The target is a VapC family toxin from a type II toxin-antitoxin system of Hyphomicrobiales.

Target sequence: MPHALAGWLLDDPHLPSRARDLIADPDNDVFASAVSAFEAATKYRIGKWNDIGPFATSFEATLTSLGYPVVDISAAHAVLAGLMPGKHRDPFDRLLAAQAEIEGMVLVSNDPAFAAFSVQAVW

Starting minibinder sequence: QPPLLGLFPYLVKPSGEPTPVDEGYSPDEREERRLVRAADRAVFMLMQYLAAVARGASEEELRDLAEYFLEFLRGVIAKMAAFRAKMRRKAAQ

The two are predicted to dock like this:
């Protein structure tokens, strides 16, 4: 069952060397975010990602077993996400950027939207 | 359709910094826990390689995935050996 849920993770695209170096360094900790759990569950509920459902309901257990602990959303993350300047309005992106800034983490994503924030984004 | 990678960003923190998931653990306990998580990631990289074999990926892609996995695994093993040696020295003091 967990292998079927991880199938889309197994098909990761070719990682650029900067992202690869960060993820493949045993001295680094690599996390998933509870914001992504919320996004996955939302997309399942509204019919945008039908096969994500079992993964969304076991998000933390699955990712932890793959070596990716999950970072919770704190009230401080939420307040900063709501207050951050800038025109970008996607609440998931704002929460991720706030979380990365407060926790002192580098965000690994190919989404150019993160350039609008003060966080370090790598691809 | 956008690639799946863009749906779930990763968050990376350099070692030696406190992390929320290791709150309450000593520095040596945190290092051990980090190494266990790195070993789990190495297993996941092996699964990614095997999935690529199953879907018929090119020889170039398979070589790249294998090198990525093997280099990371060697690093994890070396770090684990160093950690075990450190803990033995501390126990002898």
């Amino acid at each position: 069952m967990p292998h079927a849920l991880a199938g889309w993770l197994l098909d990761d695209p070719h990682l650029p060397s900067r992202a690869r170096d960060l993820i493949a360094d045993p001295d680094n900790d690599v996390f998933a975010s509870a914001v992504s759990a919320f996004e996955a569950a939302t997309k399942y509920r509204i019919g945008k990602w039908n096969d994500i459902g079992p993964f969304a309901t076991s998000f933390e257990a699955t990712l932890t077993s793959l070596g990716y602990p999950v970072v919770d959303i704190s009230a401080a993350h939420a307040v900063l996400a709501g207050l951050m300047p800038g025109k970008h309005r996607d609440p998931f992106d704002r929460l991720l950027a706030a979380q990365a800034e407060i926790e002192g983490m580098v965000l690994v994503s190919n989404d150019p939207a993160f350039a609008a924030f003060s966080v370090q984004a790598v691809w | 359709q956008p690639p799946l990678l863009g749906l779930f960003p990763y968050l990376v923190k350099p070692s030696g910094e406190p992390t929320p998931v290791d709150e309450g653990y000593s520095p040596d306990e945190r290092e051990e826990r980090r190494l266990v998580r790195a070993a789990d990631r190495a297993v996941f990289m092996l699964m990614q390689y095997l999935a690529a074999v199953a879907r018929g990926a090119s020889e170039e892609e398979l070589r790249d995935l294998a090198e990525y996995f093997l280099e990371f695994l060697r690093g994890v093993i070396a770090k684990m050996a160093a950690f075990r040696a450190k803990m033995r020295r501390k126990a002898a003091q």

Structures and outcomes here are computed rather than measured, with each effect resting on a model's assessment of the predicted interface.

Which way does predicted affinity move with the binder mutations L7->S + L11->F? Hardly at all, so the starting design remains the parent sequence. On the binder's strand, F11 keeps leucine's backbone hydrogen bond to target F31 and spreads onto target S33 and L96. Binder S7 still touches target W49. The ring covers more surface, but the pair brings no net benefit.

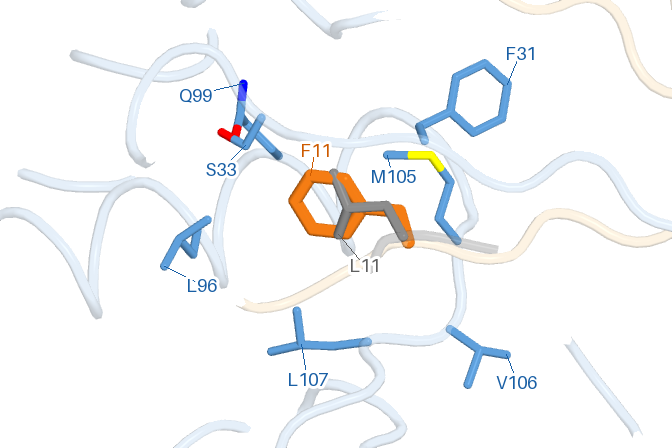
L11->F, with the old side chain in gray, the new one in orange, and target residues including F31, S33 and L96 in blue. Only one of the repeated predictions is pictured each time, with dashes for its possible hydrogen bonds; some don't hold up in repeat predictions, and the text doesn't count them.

How would L11->A + P14->A change the interaction? It likely wouldn't, according to the prediction, and the parent sequence stays. Binder A11 lets go of target Q99, A100 and L107 but keeps the backbone bond to F31, while binder position 14 only grazes the target either way. Backbone pairing may matter more than side chain size at position 11.

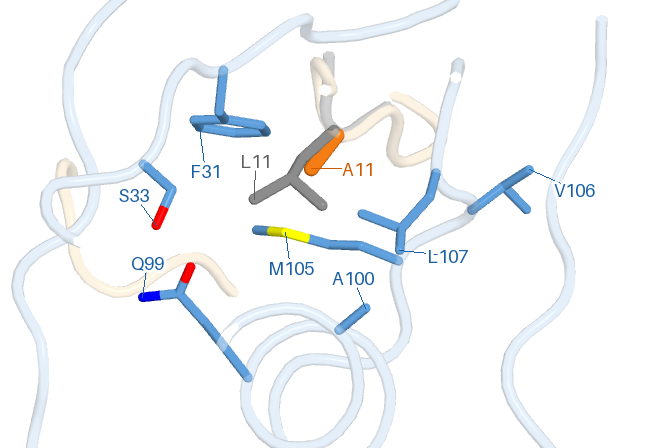
L11->A beside target F31, Q99, A100, M105 and L107.

What does F8->H + L11->K + Q48->M do to binding? It severely impairs predicted binding. Binder F8 rests against target S36, A40, W49 and F55, a patch that histidine leaves. Binder M48 loses glutamine's hydrogen bonds to target L9 and D12, and binder K11 puts a charge beside the target's hydrophobic M105 and L107. Any of these could contribute.

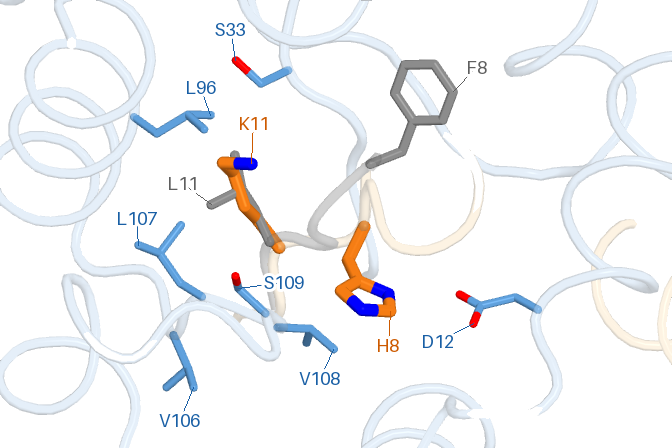
L11->K and F8->H near target L96, L107 and V108.

Is the K13->R + D40->N + M47->I variant predicted to be the better binder? No, it is predicted to be worse. Binder R13 retains lysine's contacts and adds a salt bridge to target E103, while binder N40 and I47 sit much as their predecessors do. The contacts do not explain the decline.

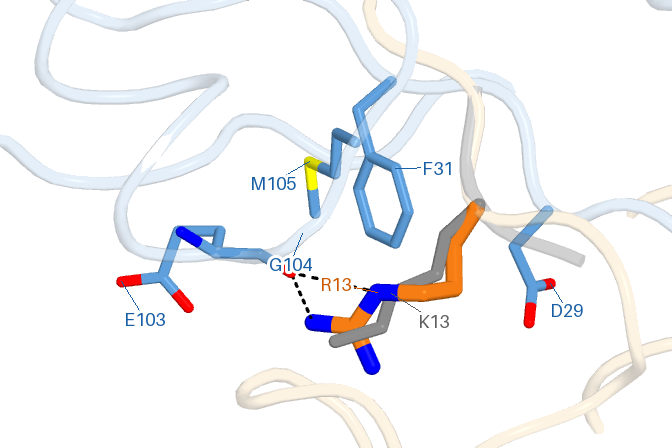
K13->R beside target D29, E103 and M105.

How does R37->I + R41->I change binding? It sharply erodes predicted binding, leaving no reliable bound arrangement. On the binder's first helix, R37 forms a salt bridge with target D29, and R41 hydrogen-bonds to the backbone of target N28 while lying against V30, G67 and Y68. Isoleucine lacks arginine's reach and polar tip, which may matter at either site.

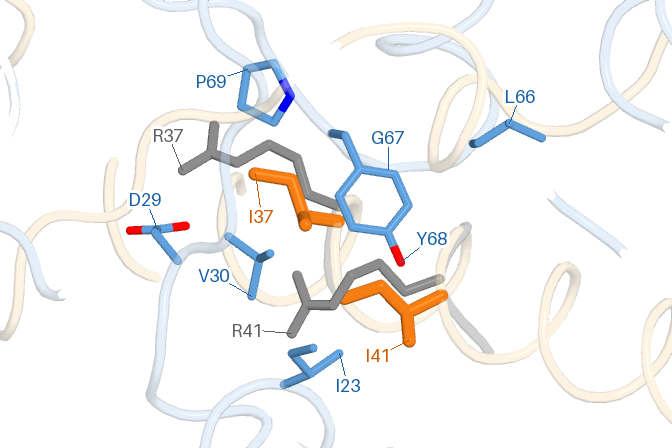
R41->I and R37->I laid onto the parent pose, near target D29, V30, Y68 and P69.

Is predicted binding preserved in the R37->K + Q48->A + Y68->H variant? No, it is greatly reduced. Binder K37 stays positive but misses the salt bridge to target D29, and binder A48 loses glutamine's hydrogen bonds. On the binder's second helix, H68 still touches target R20 but no longer A24. With losses on both helices, no single mutation can take the blame.

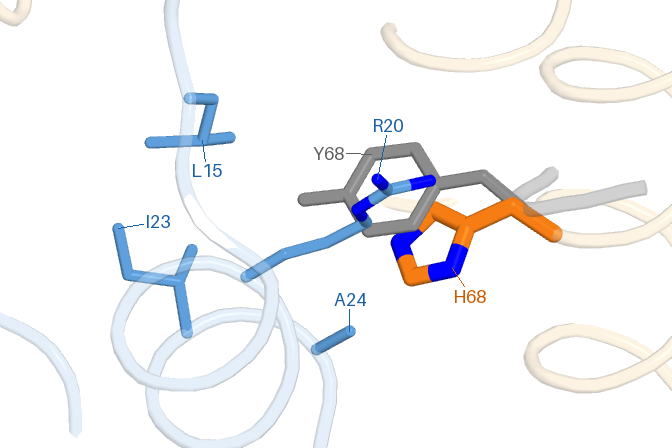
Binder Y68->H beside target R20, I23 and A24.

Which direction does predicted affinity take with R37->K + Q48->I? Steeply downward. The salt bridge to target D29 disappears again, and binder I48 only brushes target L9, where glutamine hydrogen-bonds to that loop. Binder Y68 is intact this time, so a large drop does not require changing it. Positions 37 and 48 remain entangled.

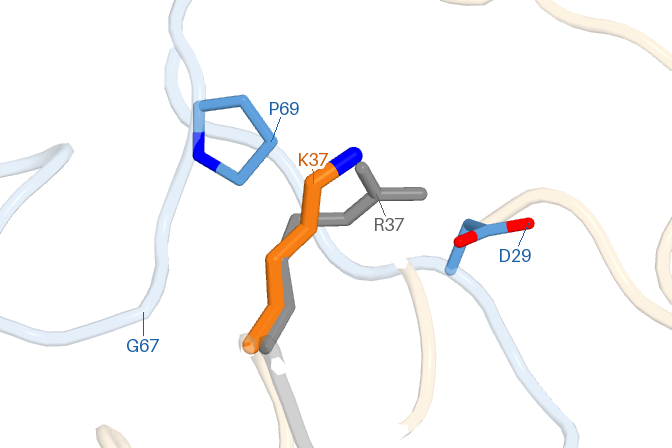
R37->K near target D29, G67 and P69.

How would Y10->V + M80->R change the interaction? It is predicted to strengthen it, and this variant becomes the parent sequence. Binder V10 gives up target I23 but still touches V30 and Y68 and keeps the backbone bond to V108. The binder's preceding loop adjusts, bringing L5 onto target I23 and L7 onto target W8. Valine favors strands and may fit this spot better. Binder position 80 makes no lasting contact before or after, though an indirect contribution remains possible.

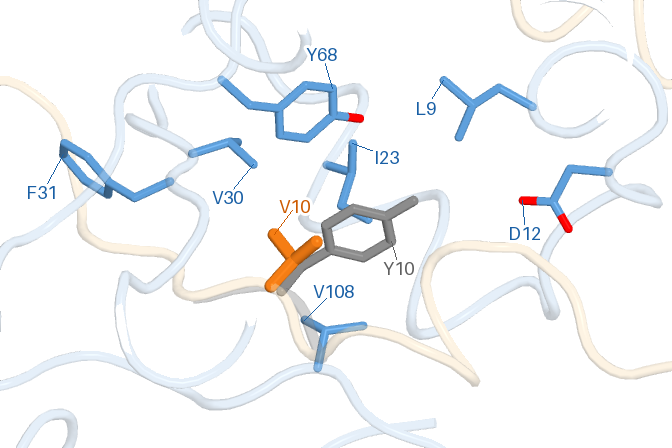
Y10->V among target I23, V30, Y68 and V108.

What does L5->V + R37->A + R55->E do to binding? It leaves predicted binding about the same, and the mutations are not carried forward. Binder V5 trades target L15 and I23 for W123, while binder A37 and E55 give up salt bridges to target D29 and D11. Those bridges look dispensable here, which shifts suspicion for the earlier R37 results toward the accompanying mutations at 41 and 48.

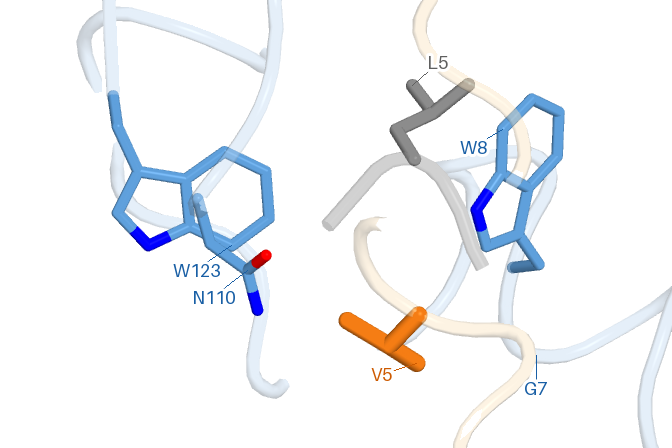
L5->V, with the old binder laid onto the new pose, near target W8, N110 and W123.

Is the K13->R + R41->S + D64->W variant predicted to bind better? No, far worse, and its placement on the target becomes uncertain. In the parent sequence, K13 pairs with the backbone of target D29, and D64 only skims target H14 and R20. Serine is too short to cover target V30, G67 and Y68 as binder R41 does, a plausible cause that this round does not isolate.

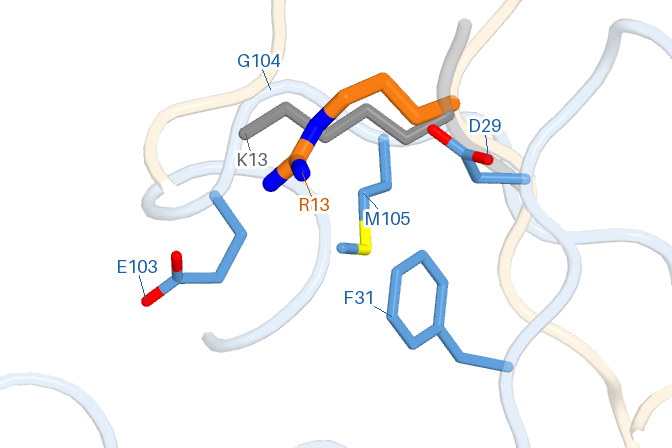
K13->R with target D29, F31, E103 and M105.

Briefly, how does R41->E + F44->K change binding? Predicted binding erodes badly, with no dependable pose to inspect. Binder F44 normally lies against target L9, L10 and L66, leucines that offer little to a charged lysine. One helical turn away, binder position 41 reverses its charge. Either change could disrupt this face of the helix.

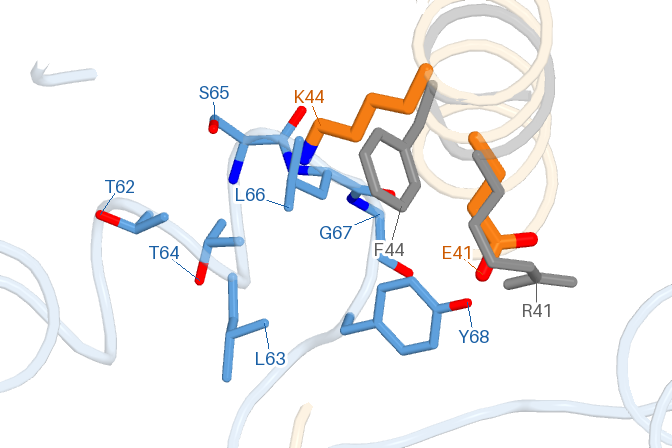
R41->E and F44->K laid onto the parent pose, beside target L66, G67 and Y68.

Does predicted binding survive L11->V + V12->G? It is heavily reduced. Both binder residues keep their backbone bonds, to target F31 and V106 respectively, but G12 has no side chain to press against target L22 and N28. Since position 11 tolerates both alanine and phenylalanine, glycine is the likelier culprit, perhaps through lost packing and a floppier strand.

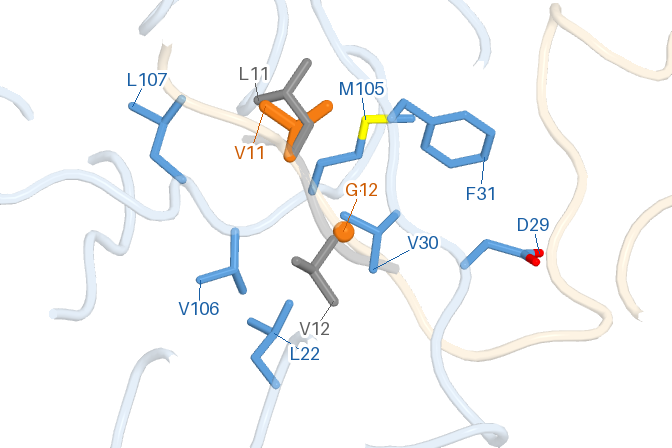
L11->V and V12->G among target L22, F31, V106 and L107.

Which way does predicted affinity move with R34->V + L65->A + K79->F? Far downward, and the binder cannot be placed with confidence. In the parent sequence, R34 hydrogen-bonds to the backbone of target P26, and K79 forms a salt bridge with target D27. Neither hydrophobic replacement can do that job. Binder L65 has no consistent target contact, so any effect there may come through the binder's own fold.

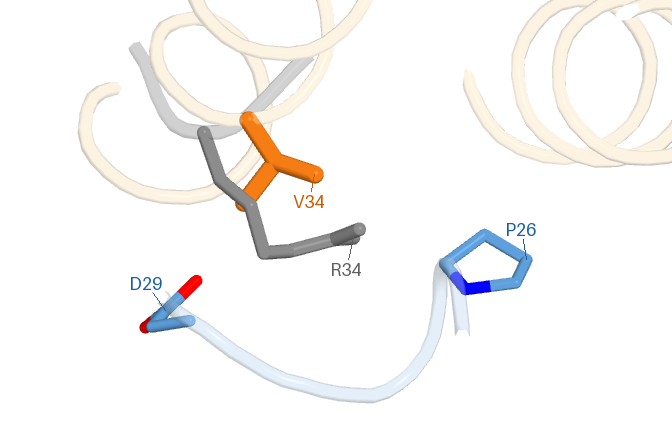
R34->V laid onto the parent pose, beside target P26 and D29.

How would L11->P + D64->R + F72->L change the interaction? It is expected to weaken it. Binder L72 touches target A24 but loses the ring's reach to D25 and P26, while binder R64 stays peripheral. Binder P11 retains a backbone bond to target F31, although proline has no amide hydrogen to donate and generally suits strands poorly. Both the strand and the second helix may be paying a price.

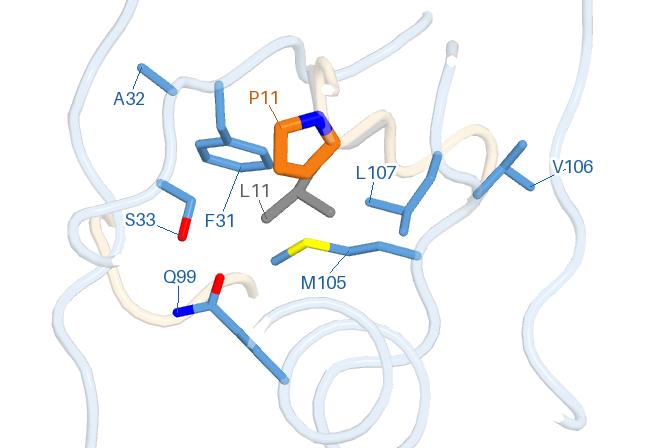
L11->P beside target F31, A32, M105 and L107.

What does V21->I + R41->K do to binding? It strongly impairs predicted binding. Binder K41 finds a hydrogen bond to the backbone of target I23 but leaves V30 and G67, and binder I21 loses target V71. Both swaps look conservative, yet the result suggests that positive charge alone may not replace arginine's broad, flat tip.

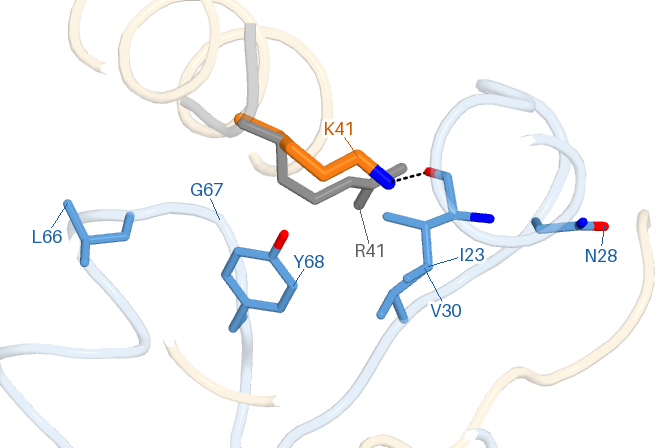
R41->K among target I23, V30, G67 and Y68.

Is the P2->I + G6->S + R41->L variant predicted to be the better binder? No, it is predicted to be much worse, and no convincing pose emerges. Binder P2 and G6 have little contact to lose, although replacing them could reshape their loop. The more direct explanation is that leucine cannot reproduce the fit of binder R41 against target V30, G67 and Y68.

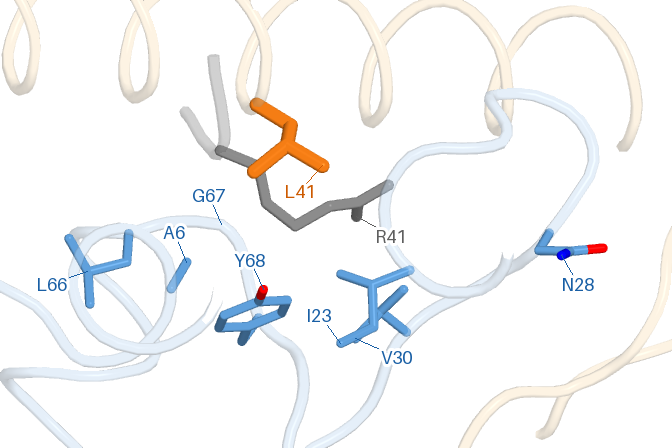
R41->L laid onto the parent pose, near target V30, G67 and Y68.

In short, how does Q1->M + F8->L + Q48->I change binding? It erodes predicted binding. Binder L8 leaves the patch around target W49, I52 and F55 for F59 and L63, and a new contact between binder M1 and target W49 evidently does not compensate. Binder position 48 touches target L10 before and after, so the missing ring is the more visible change, though the glutamine may matter too.

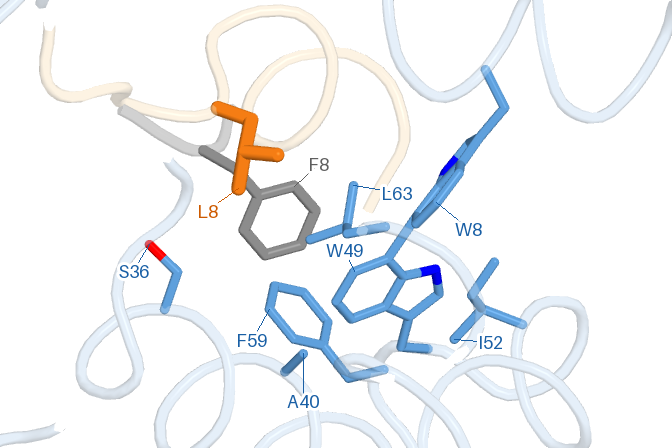
F8->L with target W49, I52, F59 and L63.

Is predicted binding preserved in the L4->W + P20->R + R41->M variant? No, it is reduced, and the binder shifts on the target. Binder M41 settles against target I23 and A24, away from arginine's site. Binder W4 moves from target L9 to F55, and binder R20 loosens its contact with target E103. Even a long, flexible side chain appears unable to stand in for R41, though the loop mutations may share responsibility.

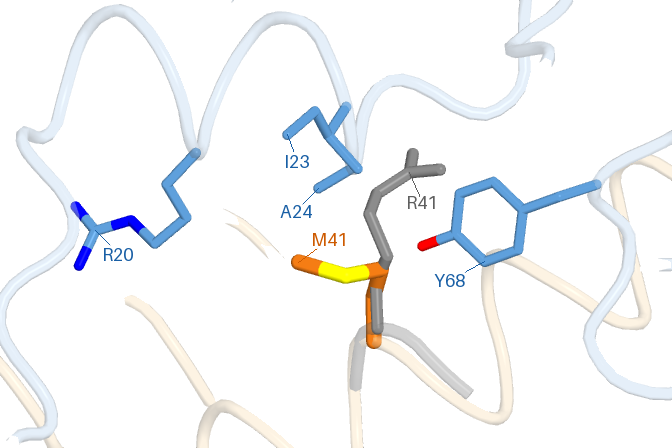
R41->M, with the old binder laid onto the new pose, near target I23, A24 and Y68.

Which direction does predicted affinity take with L4->A + A51->K + D64->T? Upward, and this variant becomes the parent sequence. On the binder's first helix, K51 exchanges alanine's contact with target L10 for a salt bridge to target D11. Binder A4 and T64 make no persistent contacts, but the binder's opening loop rearranges to put L7 against target G7, L9 and N110. The new charge pair and the resettled loop are both plausible sources of the gain.

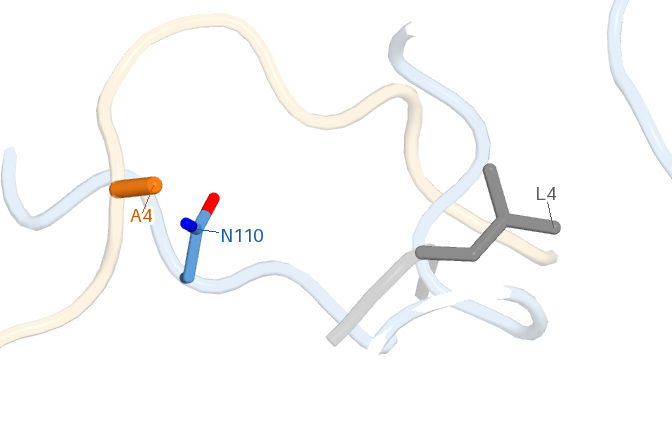
L4->A, with the old binder laid onto the new pose, near target N110.

That variant is the best design overall, with a confidently modelled interface and better predicted binding than the start. It carries L4->A + Y10->V + A51->K + D64->T + M80->R.

Final sequence: QPPALGLFPVLVKPSGEPTPVDEGYSPDEREERRLVRAADRAVFMLMQYLKAVARGASEEELRTLAEYFLEFLRGVIAKRAAFRAKMRRKAAQ

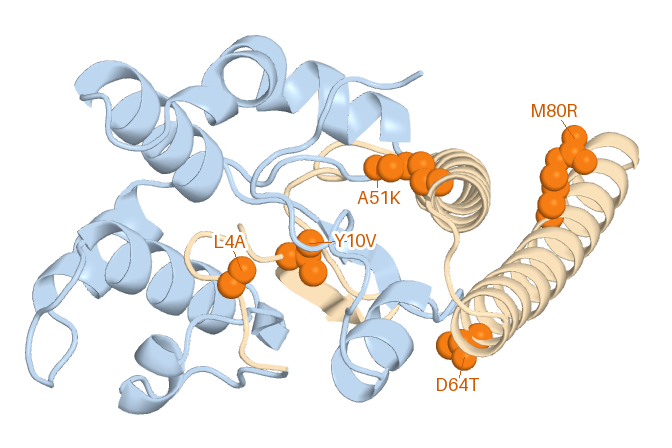
The final complex, with the target in pale blue, the binder in pale orange, and side chains that differ from the start as orange spheres.

So what does this target want from a binder? The predictions favor a strand at binder positions 10 to 13 whose backbone pairs with target D29, F31, V106 and V108. Valine suits binder positions 10 and 12, while 11 accepts hydrophobic side chains from alanine to phenylalanine. Just before the strand, they favor phenylalanine at binder position 8, against target W49, I52 and F55. Variants that replace that ring, or put lysine or proline at 11, glycine at 12 or arginine at 13, all fare worse, though always alongside other mutations.

On the binder's first helix, the most consistent preference is for arginine at 41, lying against target V30, G67 and Y68 and, in the final model, hydrogen-bonding to the backbones of target I23 and N28. Every variant without it is predicted to bind worse, even the one with lysine. The favored helix also offers hydrophobic F44 to the target's leucines, and polar Q48 and positive K51 to target D11. Binder R37 and R55 appear more negotiable.

Around target residues 24 to 29, the predictions favor keeping the binder's aromatic Y68 and F72 and its positive R34 and K79, again on evidence from combined mutations. Across the interface, they argue against placing charges on hydrophobic patches, shrinking the rings at binder positions 8, 44, 68 and 72, and above all replacing R41.